Fitting an antibody to a bacterial polymer-forming cytoskeletal protein

A surface that mixes charged and oily side chains poses a chemical problem. Covering its hydrophobic groups is favorable, but covering the charges beside them strips away water that the binder must replace with polar partners. This site on a bacterial polymer-forming cytoskeletal protein is such a surface, with arginine, lysine and glutamate lying among leucine and aromatic rings. All structures and binding effects described here are computed, and none has been measured.

Target sequence: MSDLNGNWDIRLEFLRGKARHSAQLELEGEDLKGRYRSQYGEQEVHGRVQGNVVEMRVGIHYQACGCSYGFRGKVEGDVIRGEVNMGEYWTGSWEARKVS

Starting antibody variable domains: VH: QVQLVESGGGVVRPGRSLRLSCAASGFTSSSALENWVRQAPGKGLEWVAYIKSSLGVKYYRDSVKGRFTISRDDSKNTLYLQMNSLRTEDTAVYYCAREDEEYDVEENKWYVEDVWGLGTTVTVSS VL: DIVMTQSPLSLSVTPGEPASISCRSSQSALDFLGKPSLDWYLQKPGHSPQLLIYLASLRASGVPDRFSGSGSGTEYTLKISRVEAEDVGVYYCMQFKDPLFTFGQGTKLEIK

The predicted pose of the binder on its target:
Amino acid sequence: MSDLNGNWDIRLEFLRGKARHSAQLELEGEDLKGRYRSQYGEQEVHGRVQGNVVEMRVGIHYQACGCSYGFRGKVEGDVIRGEVNMGEYWTGSWEARKVS
Amino acid sequence: QVQLVESGGGVVRPGRSLRLSCAASGFTSSSALENWVRQAPGKGLEWVAYIKSSLGVKYYRDSVKGRFTISRDDSKNTLYLQMNSLRTEDTAVYYCAREDEEYDVEENKWYVEDVWGLGTTVTVSS
Amino acid sequence: DIVMTQSPLSLSVTPGEPASISCRSSQSALDFLGKPSLDWYLQKPGHSPQLLIYLASLRASGVPDRFSGSGSGTEYTLKISRVEAEDVGVYYCMQFKDPLFTFGQGTKLEIK
């Protein structure tokens, strides 16, 4: 899962609602970093890649809430699919597709 | 563009069963939130159950839990409500409703689709 | 369960005049991100409900700009700047912060 570097179209799905977000990802060894854009602004990405498994977190600061999206997915070509959560009560799915 | 048509309502005695159907036509998304909402004669709206198949989630109001089962048949694009052990307080018009909302960061816009059927009447009387 | 309480329950308005409907929740309708998980619906006489306002303040497609929503926490308001004859019906707020979705009891709007 060789080339995670670049721009990604991120699609999230929760109980009430879906979102199309975007991220710029950079991989150094197994360390994943980048910038994530959402309705809450632009935030840093912190994560890791082990084999074809991607795990990453995006901190969200909204109304003094120190919350985060937690992503876990599997890479298959230019697509990553998996689960996303914000705590135990907000579990959804995500699919990322590389744009460039 | 999506249309929802309920069927399966009727008049039954307490303790009996009915199966409601909600057939969808037009373009539909498997990731929509699908609901059954009821309205007793002369009363307000009452949420009954929902399903979101893409997430494997079902939820029921307490008064119907264990008696009603929501399900979906993707091949028929149809939502179901199996209603067992019906009670007089279940008498209502039953609507199916479909919610599909999405935020798009590139356009900085929300897109919302809200579609309701015309309802099917269930009367439970002795 | 989150109880939604609407006020007033009935409203009679002269055409062209403003109207205001409030909705109070027994618990905050903000999700843990602070997003208001509250919608407004209109049920016109003889029709199915239709979405008017979602996320407390956003108008659904095709809803005139004379409709506006506001509020946060436990207090929410739907306003109609100038009531028209087509606005008659019953208005409902609905919370989806709790998995047990609940509606307010409804506010009937009539033309004087």

Numbering runs sequentially along each chain and follows no antibody convention. Binder residues are labelled heavy or light. At the start, the heavy CDR3 loop makes backbone hydrogen bonds with target Lys18 and Arg20, heavy CDR2 meets target Glu13 through Leu15, and light CDR1 rests near target Met86. Each trial is compared with the template, the best design so far.

Trial 1 is heavy p.Glu101Leu + p.Lys109Glu. Heavy Glu101 forms a salt bridge with target Arg16 and lies against Gly17, while heavy Lys109 has no lasting contact. The pair ranks better and becomes the template. Heavy Leu101 gives up the salt bridge but still touches both residues and keeps the backbone bond to target Lys18; heavy Glu109 stays unengaged. Leucine may be cheaper to bury than a carboxylate, although neither substitution is tested alone.

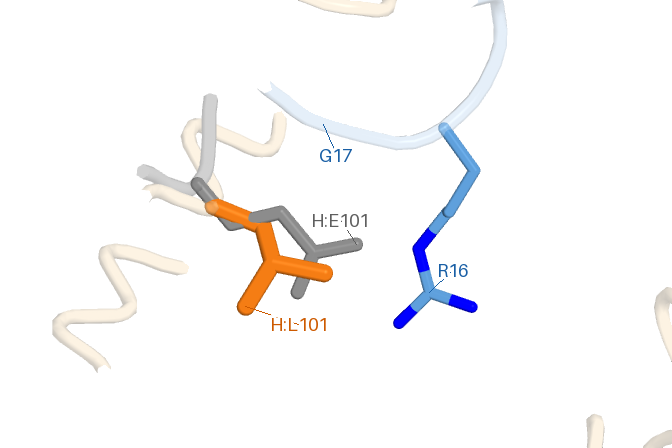
Heavy p.Glu101Leu beside target Arg16 and Gly17, with the old side chain gray, the new one orange and target residues blue. The close-ups each come from a single predicted structure, whose polar contacts are dashed; the discussion ignores those that don't recur across predictions.

Trial 2 combines heavy p.Tyr103Thr + light p.Phe32Ile. Heavy Tyr103 bonds through its backbone to target Lys18 and Arg20 and contacts Ala19, His21, Ser38 and Gln39. Light Phe32 touches target Cys67, Met86, Gly87 and Trp90. The result is a large predicted loss, and the template stands. The antibody sits differently, with heavy Thr103 disengaged and light Ile32 against target Phe14, Tyr69, Met86 and Tyr89. Losing either ring could have unsettled the original arrangement.

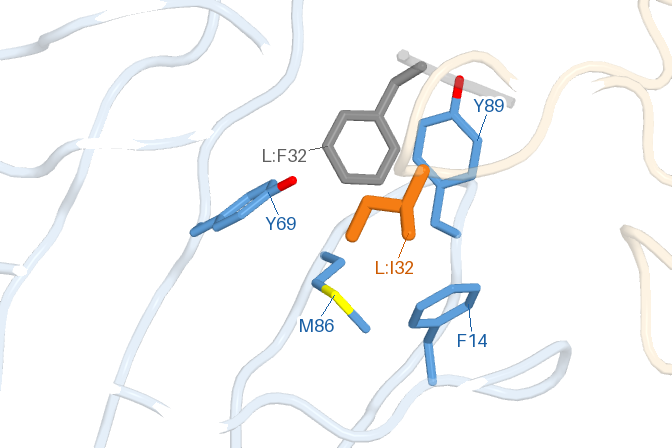
Light p.Phe32Ile among target Phe14, Tyr69, Met86 and Tyr89, with the template overlaid on the variant's pose.

Trial 3 is heavy p.Lys52His + p.Tyr103Glu. Heavy Lys52 pairs with target Glu13 and hydrogen-bonds to the backbone of Phe14 and Leu15; heavy Tyr103 has the contacts just described. This variant ranks far worse and is dropped. It cannot be placed reliably on the target, so there are no new contacts to interpret. Removal of the tyrosine is shared with trial 2, which suggests, without proving, that it matters.

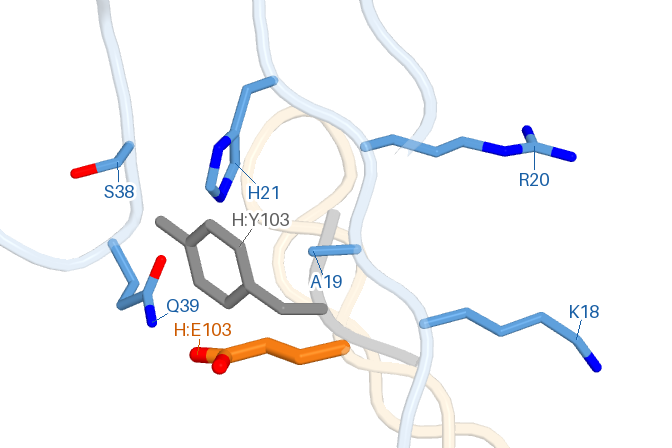
Heavy p.Tyr103Glu with target Lys18 through His21, Ser38 and Gln39.

Trial 4, heavy p.Glu109Lys + p.Trp110Tyr, restores the starting lysine at a position with no steady contact and shrinks a ring that rests on target Gln39. A predicted gain follows, and both substitutions enter the template. Heavy Lys109 remains free and heavy Tyr110 only grazes that glutamine, so the contacts do not explain the gain.

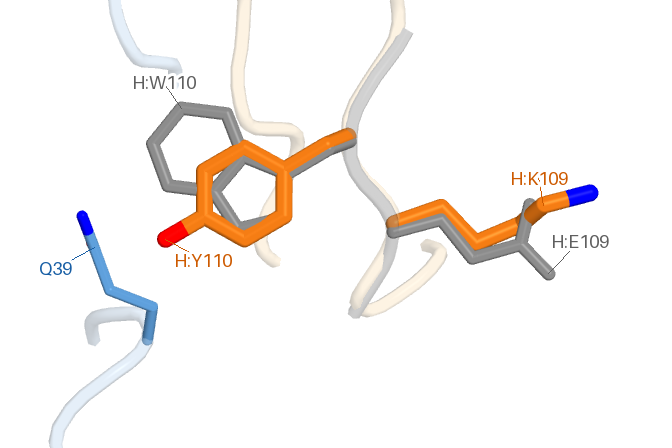
Heavy p.Glu109Lys + p.Trp110Tyr with target Gln39.

Trial 5 is heavy p.Ser31Phe, replacing a serine that hydrogen-bonds to target Lys18. It ranks worse and is set aside. The ring lies against target Glu13 and Lys18, and heavy Leu101 loses touch with target Gly17. These charged neighbors probably prefer a small polar partner to a bulky ring that cannot replace the hydrogen bond.

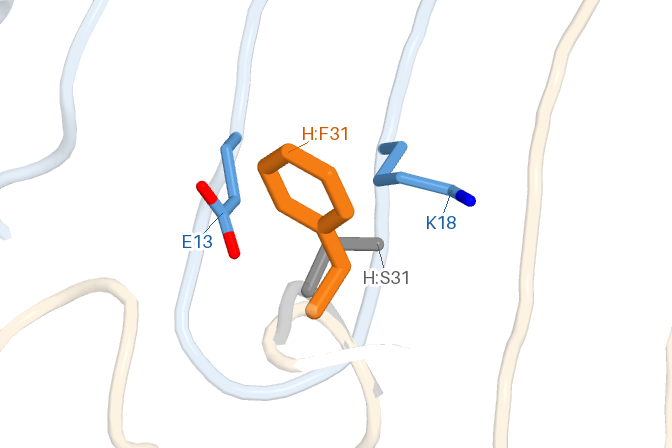
Heavy p.Ser31Phe beside target Glu13 and Lys18.

Trial 6 is heavy p.Ser54Leu + p.Leu101Phe. The serine hydrogen-bonds to target Glu13, and the leucine touches target Gly17. Together the substitutions give a predicted loss and are not kept. Heavy Leu54 meets target Glu13 without a hydrogen bond, heavy Phe101 retains only its backbone bond to target Lys18, and heavy Leu33 leaves target Leu15. An unsatisfied carboxylate or an awkwardly large ring could be responsible.

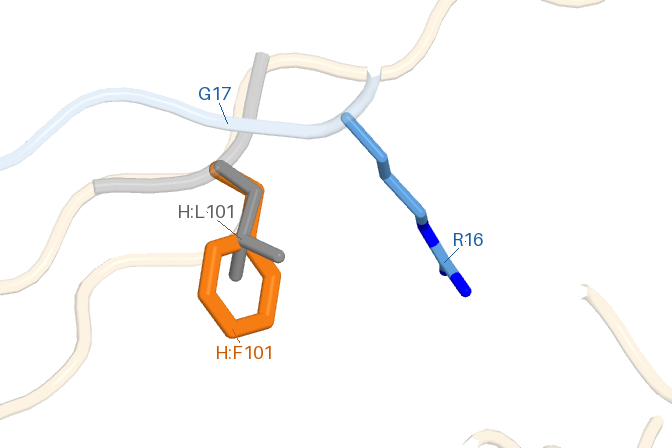
Heavy p.Leu101Phe beside target Arg16 and Gly17.

Trial 7, heavy p.Glu106Arg, reverses a charge that pairs with target Arg37. The ranking hardly moves, and the template stays. The new arginine lies along target Arg20 despite their like charges. Added contact may offset the lost salt bridge, or water may screen these charges.

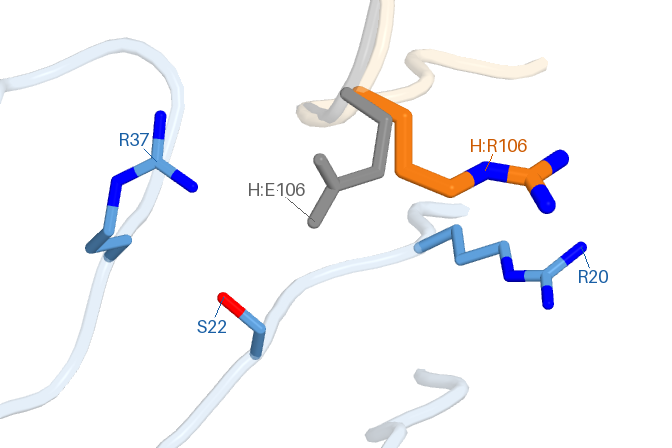
Heavy p.Glu106Arg with target Arg20, Ser22 and Arg37.

Trial 8 is heavy p.Val105Ala. The valine nestles among target Arg20, His21, Arg37 and Ser38. The predicted loss is large, so valine stays. Alanine keeps the backbone bond to target Arg20 but no longer packs against either arginine, and the salt bridge from heavy Glu106 to target Arg37 disappears. Because this substitution stands alone, it is informative: the branched side chain probably fills a space that backbone pairing leaves open, and may steady its neighbor too.

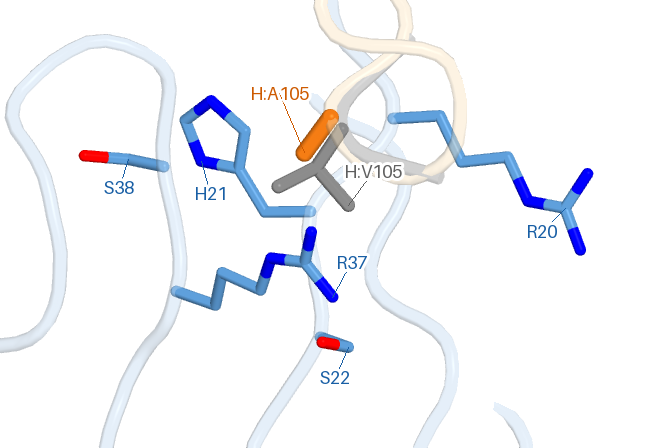
Heavy p.Val105Ala among target Arg20, His21, Ser22, Arg37 and Ser38.

Trial 9, light p.Leu30Pro, alters a CDR1 residue with no persistent target contact. It ranks better and becomes the template. The proline itself only brushes target Tyr89, but light Phe32 and Ser37 now reach target Arg16, and light Leu33 meets target Gln39, while heavy Leu101 loses target Gly17. Proline restricts the backbone, so it plausibly acts by shaping the loop and repositioning its neighbors.

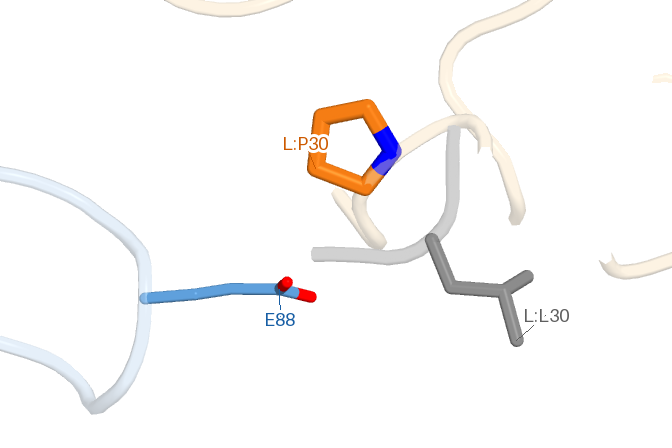
Light p.Leu30Pro with target Glu88.

Trial 10 combines heavy p.Leu55Met + light p.Asp98Val. The leucine contacts target Glu13 and Phe14, and the aspartate just reaches target Leu15. The pair ranks about level with the template and is not adopted. Methionine preserves the leucine's contacts, while valine adds target Tyr89 and Trp90. Extra hydrophobic contact does not guarantee a predicted gain.

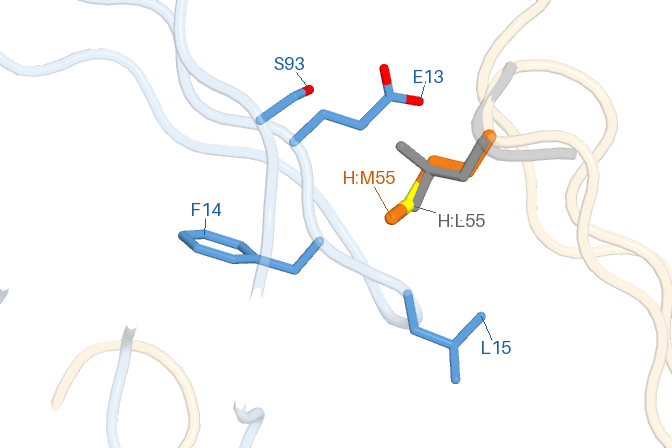
Heavy p.Leu55Met with target Glu13, Phe14, Leu15 and Ser93.

Trial 11 is heavy p.Lys52Arg, at the lysine that engages target Glu13 and the backbone of Phe14 and Leu15. The prediction is essentially unchanged, and lysine stays. Arginine reproduces the salt bridge and hydrogen bonds, and heavy Val57 gains contact with target Leu15. The two cations appear interchangeable here.

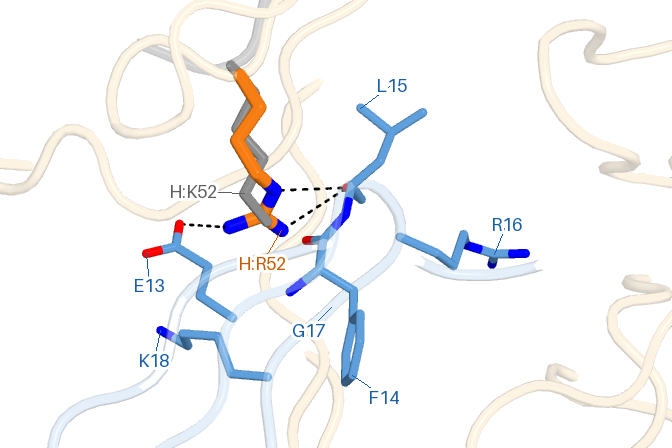
Heavy p.Lys52Arg beside target Glu13 through Lys18.

Trial 12, heavy p.Ser31Asp, returns to the serine that bonds to target Lys18. Neither a clear gain nor a loss is predicted, so the template holds. Aspartate forms a salt bridge with that lysine but also approaches the negative target Glu13. Attraction and repulsion may roughly cancel.

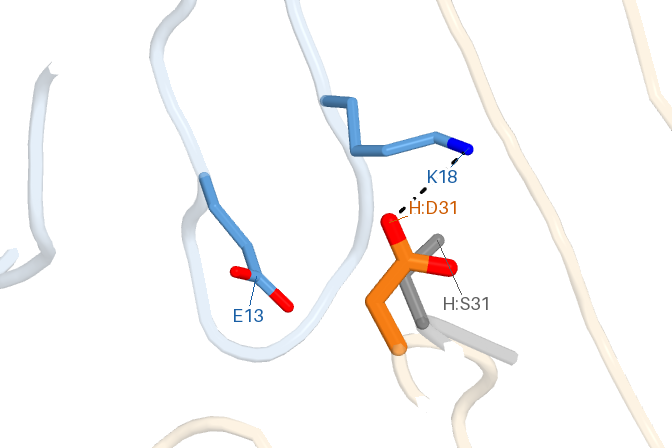
Heavy p.Ser31Asp beside target Glu13 and Lys18.

Trial 13 is heavy p.Tyr50Asp + light p.Asp98Lys. The tyrosine rests against target Leu15, which the aspartate only skims. The variant ranks about the same and is not carried forward. Heavy Asp50 makes no steady contact, and light Lys98 brushes target Leu15, Tyr89 and Thr91. Light Gly34 loses its bond to target Tyr40, but heavy Tyr59 now meets target Leu15, perhaps compensating for the missing ring.

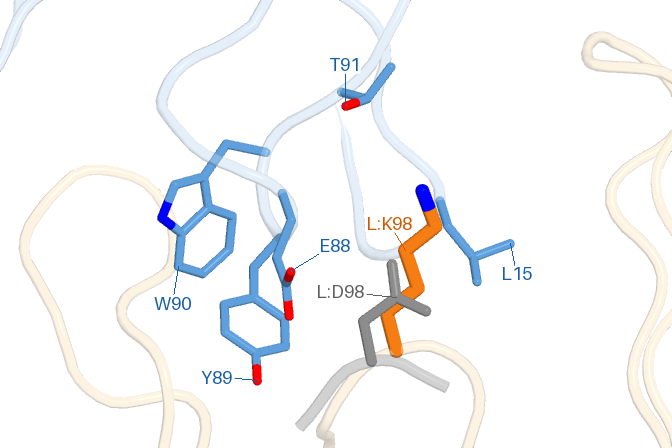
Light p.Asp98Lys with target Leu15 and Glu88 through Thr91.

Trial 14 changes that same aspartate near target Leu15 alone, as light p.Asp98Met. The outcome is neutral, leaving the template in place. Both the methionine and heavy Val57 settle against that leucine. With valine and lysine also tolerated in paired trials, this light position seems to contribute little.

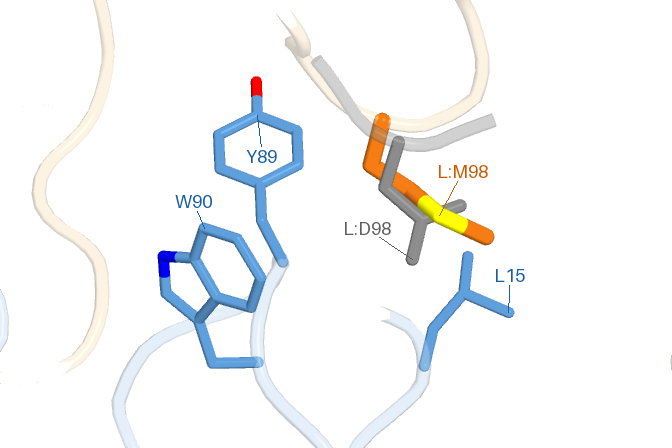
Light p.Asp98Met with target Leu15, Tyr89 and Trp90.

Trial 15 combines heavy p.Leu55Ile + light p.Phe101Met. The leucine touches target Glu13 and Phe14, and the phenylalanine grazes target Arg16. No appreciable change is predicted, and neither is kept. Isoleucine trades target Phe14 for Leu15, while methionine has no lasting contact. Exchanging similar packing and losing a marginal contact probably costs little.

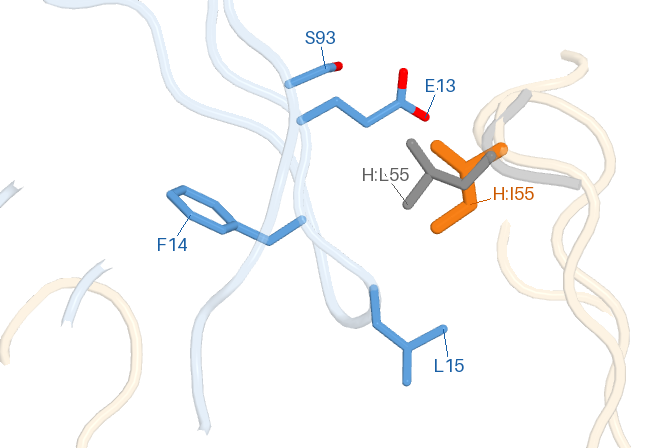
Heavy p.Leu55Ile with target Glu13, Phe14, Leu15 and Ser93.

Trial 16, heavy p.Lys52Ile, removes the amino group that bonds to target Glu13 and the nearby backbone. It ranks on a par with the template, which is retained. The polar bonds vanish, and heavy Ile52, Leu55 and Tyr59 gather around target Leu15 as heavy Tyr50 withdraws. Hydrophobic packing may make up for the lost bonds.

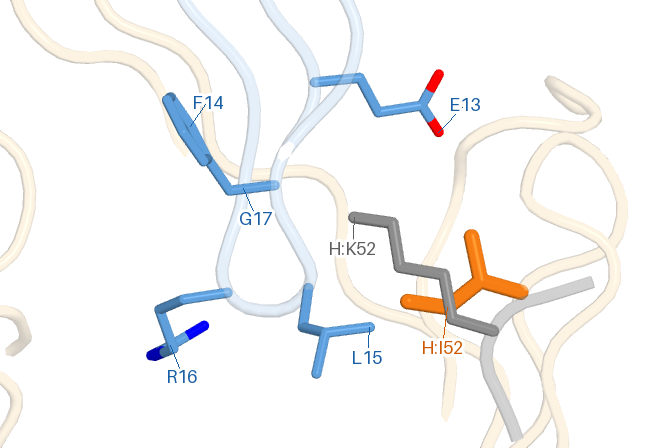
Heavy p.Lys52Ile beside target Glu13 through Gly17.

The best design overall is the template from trial 9. It carries heavy p.Glu101Leu + heavy p.Trp110Tyr + light p.Leu30Pro, ranks far better than the start, and has a confidently predicted interface.

Final sequences: VH: QVQLVESGGGVVRPGRSLRLSCAASGFTSSSALENWVRQAPGKGLEWVAYIKSSLGVKYYRDSVKGRFTISRDDSKNTLYLQMNSLRTEDTAVYYCAREDLEYDVEENKYYVEDVWGLGTTVTVSS VL: DIVMTQSPLSLSVTPGEPASISCRSSQSAPDFLGKPSLDWYLQKPGHSPQLLIYLASLRASGVPDRFSGSGSGTEYTLKISRVEAEDVGVYYCMQFKDPLFTFGQGTKLEIK

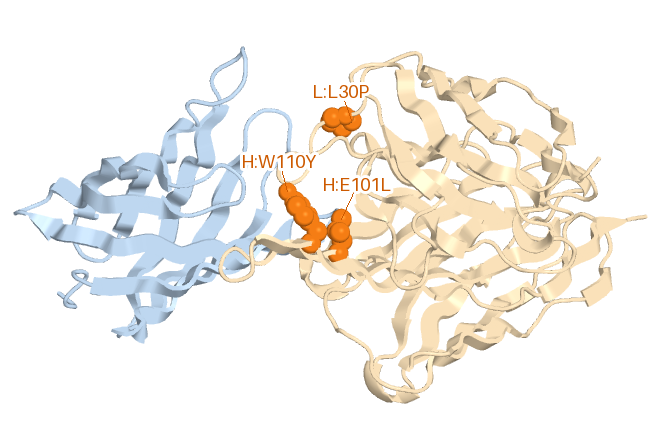
The whole final complex, with the target pale blue, the binder pale orange and side chains that differ from the start as orange spheres.

The predictions favor a binder whose heavy CDR3 pairs its backbone with the target strand at Lys18 and Arg20 and fills the space beside His21 and Ser38. Branched, hydrophobic heavy Val105 has the clearest support, and aromatic heavy Tyr103 is probably important, although it changes only in pairs. Proline is favored at light 30, where the loop goes on to engage target Arg16 and Gln39. Heavy Leu101 and Tyr110 accompany predicted gains without being isolated.

Near target Glu13 and Lys18, the predictions favor small polar side chains at heavy 31 and possibly heavy 54. There is more freedom at heavy 50, 52 and 106 and at light 98 and 101, and heavy 55 accepts several medium-sized hydrophobic residues, so a salt bridge seen in a model need not be essential. What the predictions advise against is trimming heavy Val105 to alanine, putting a bulky hydrophobic group at heavy 31 and, less certainly, removing the ring of heavy Tyr103 or enlarging heavy Ser54 and Leu101 together.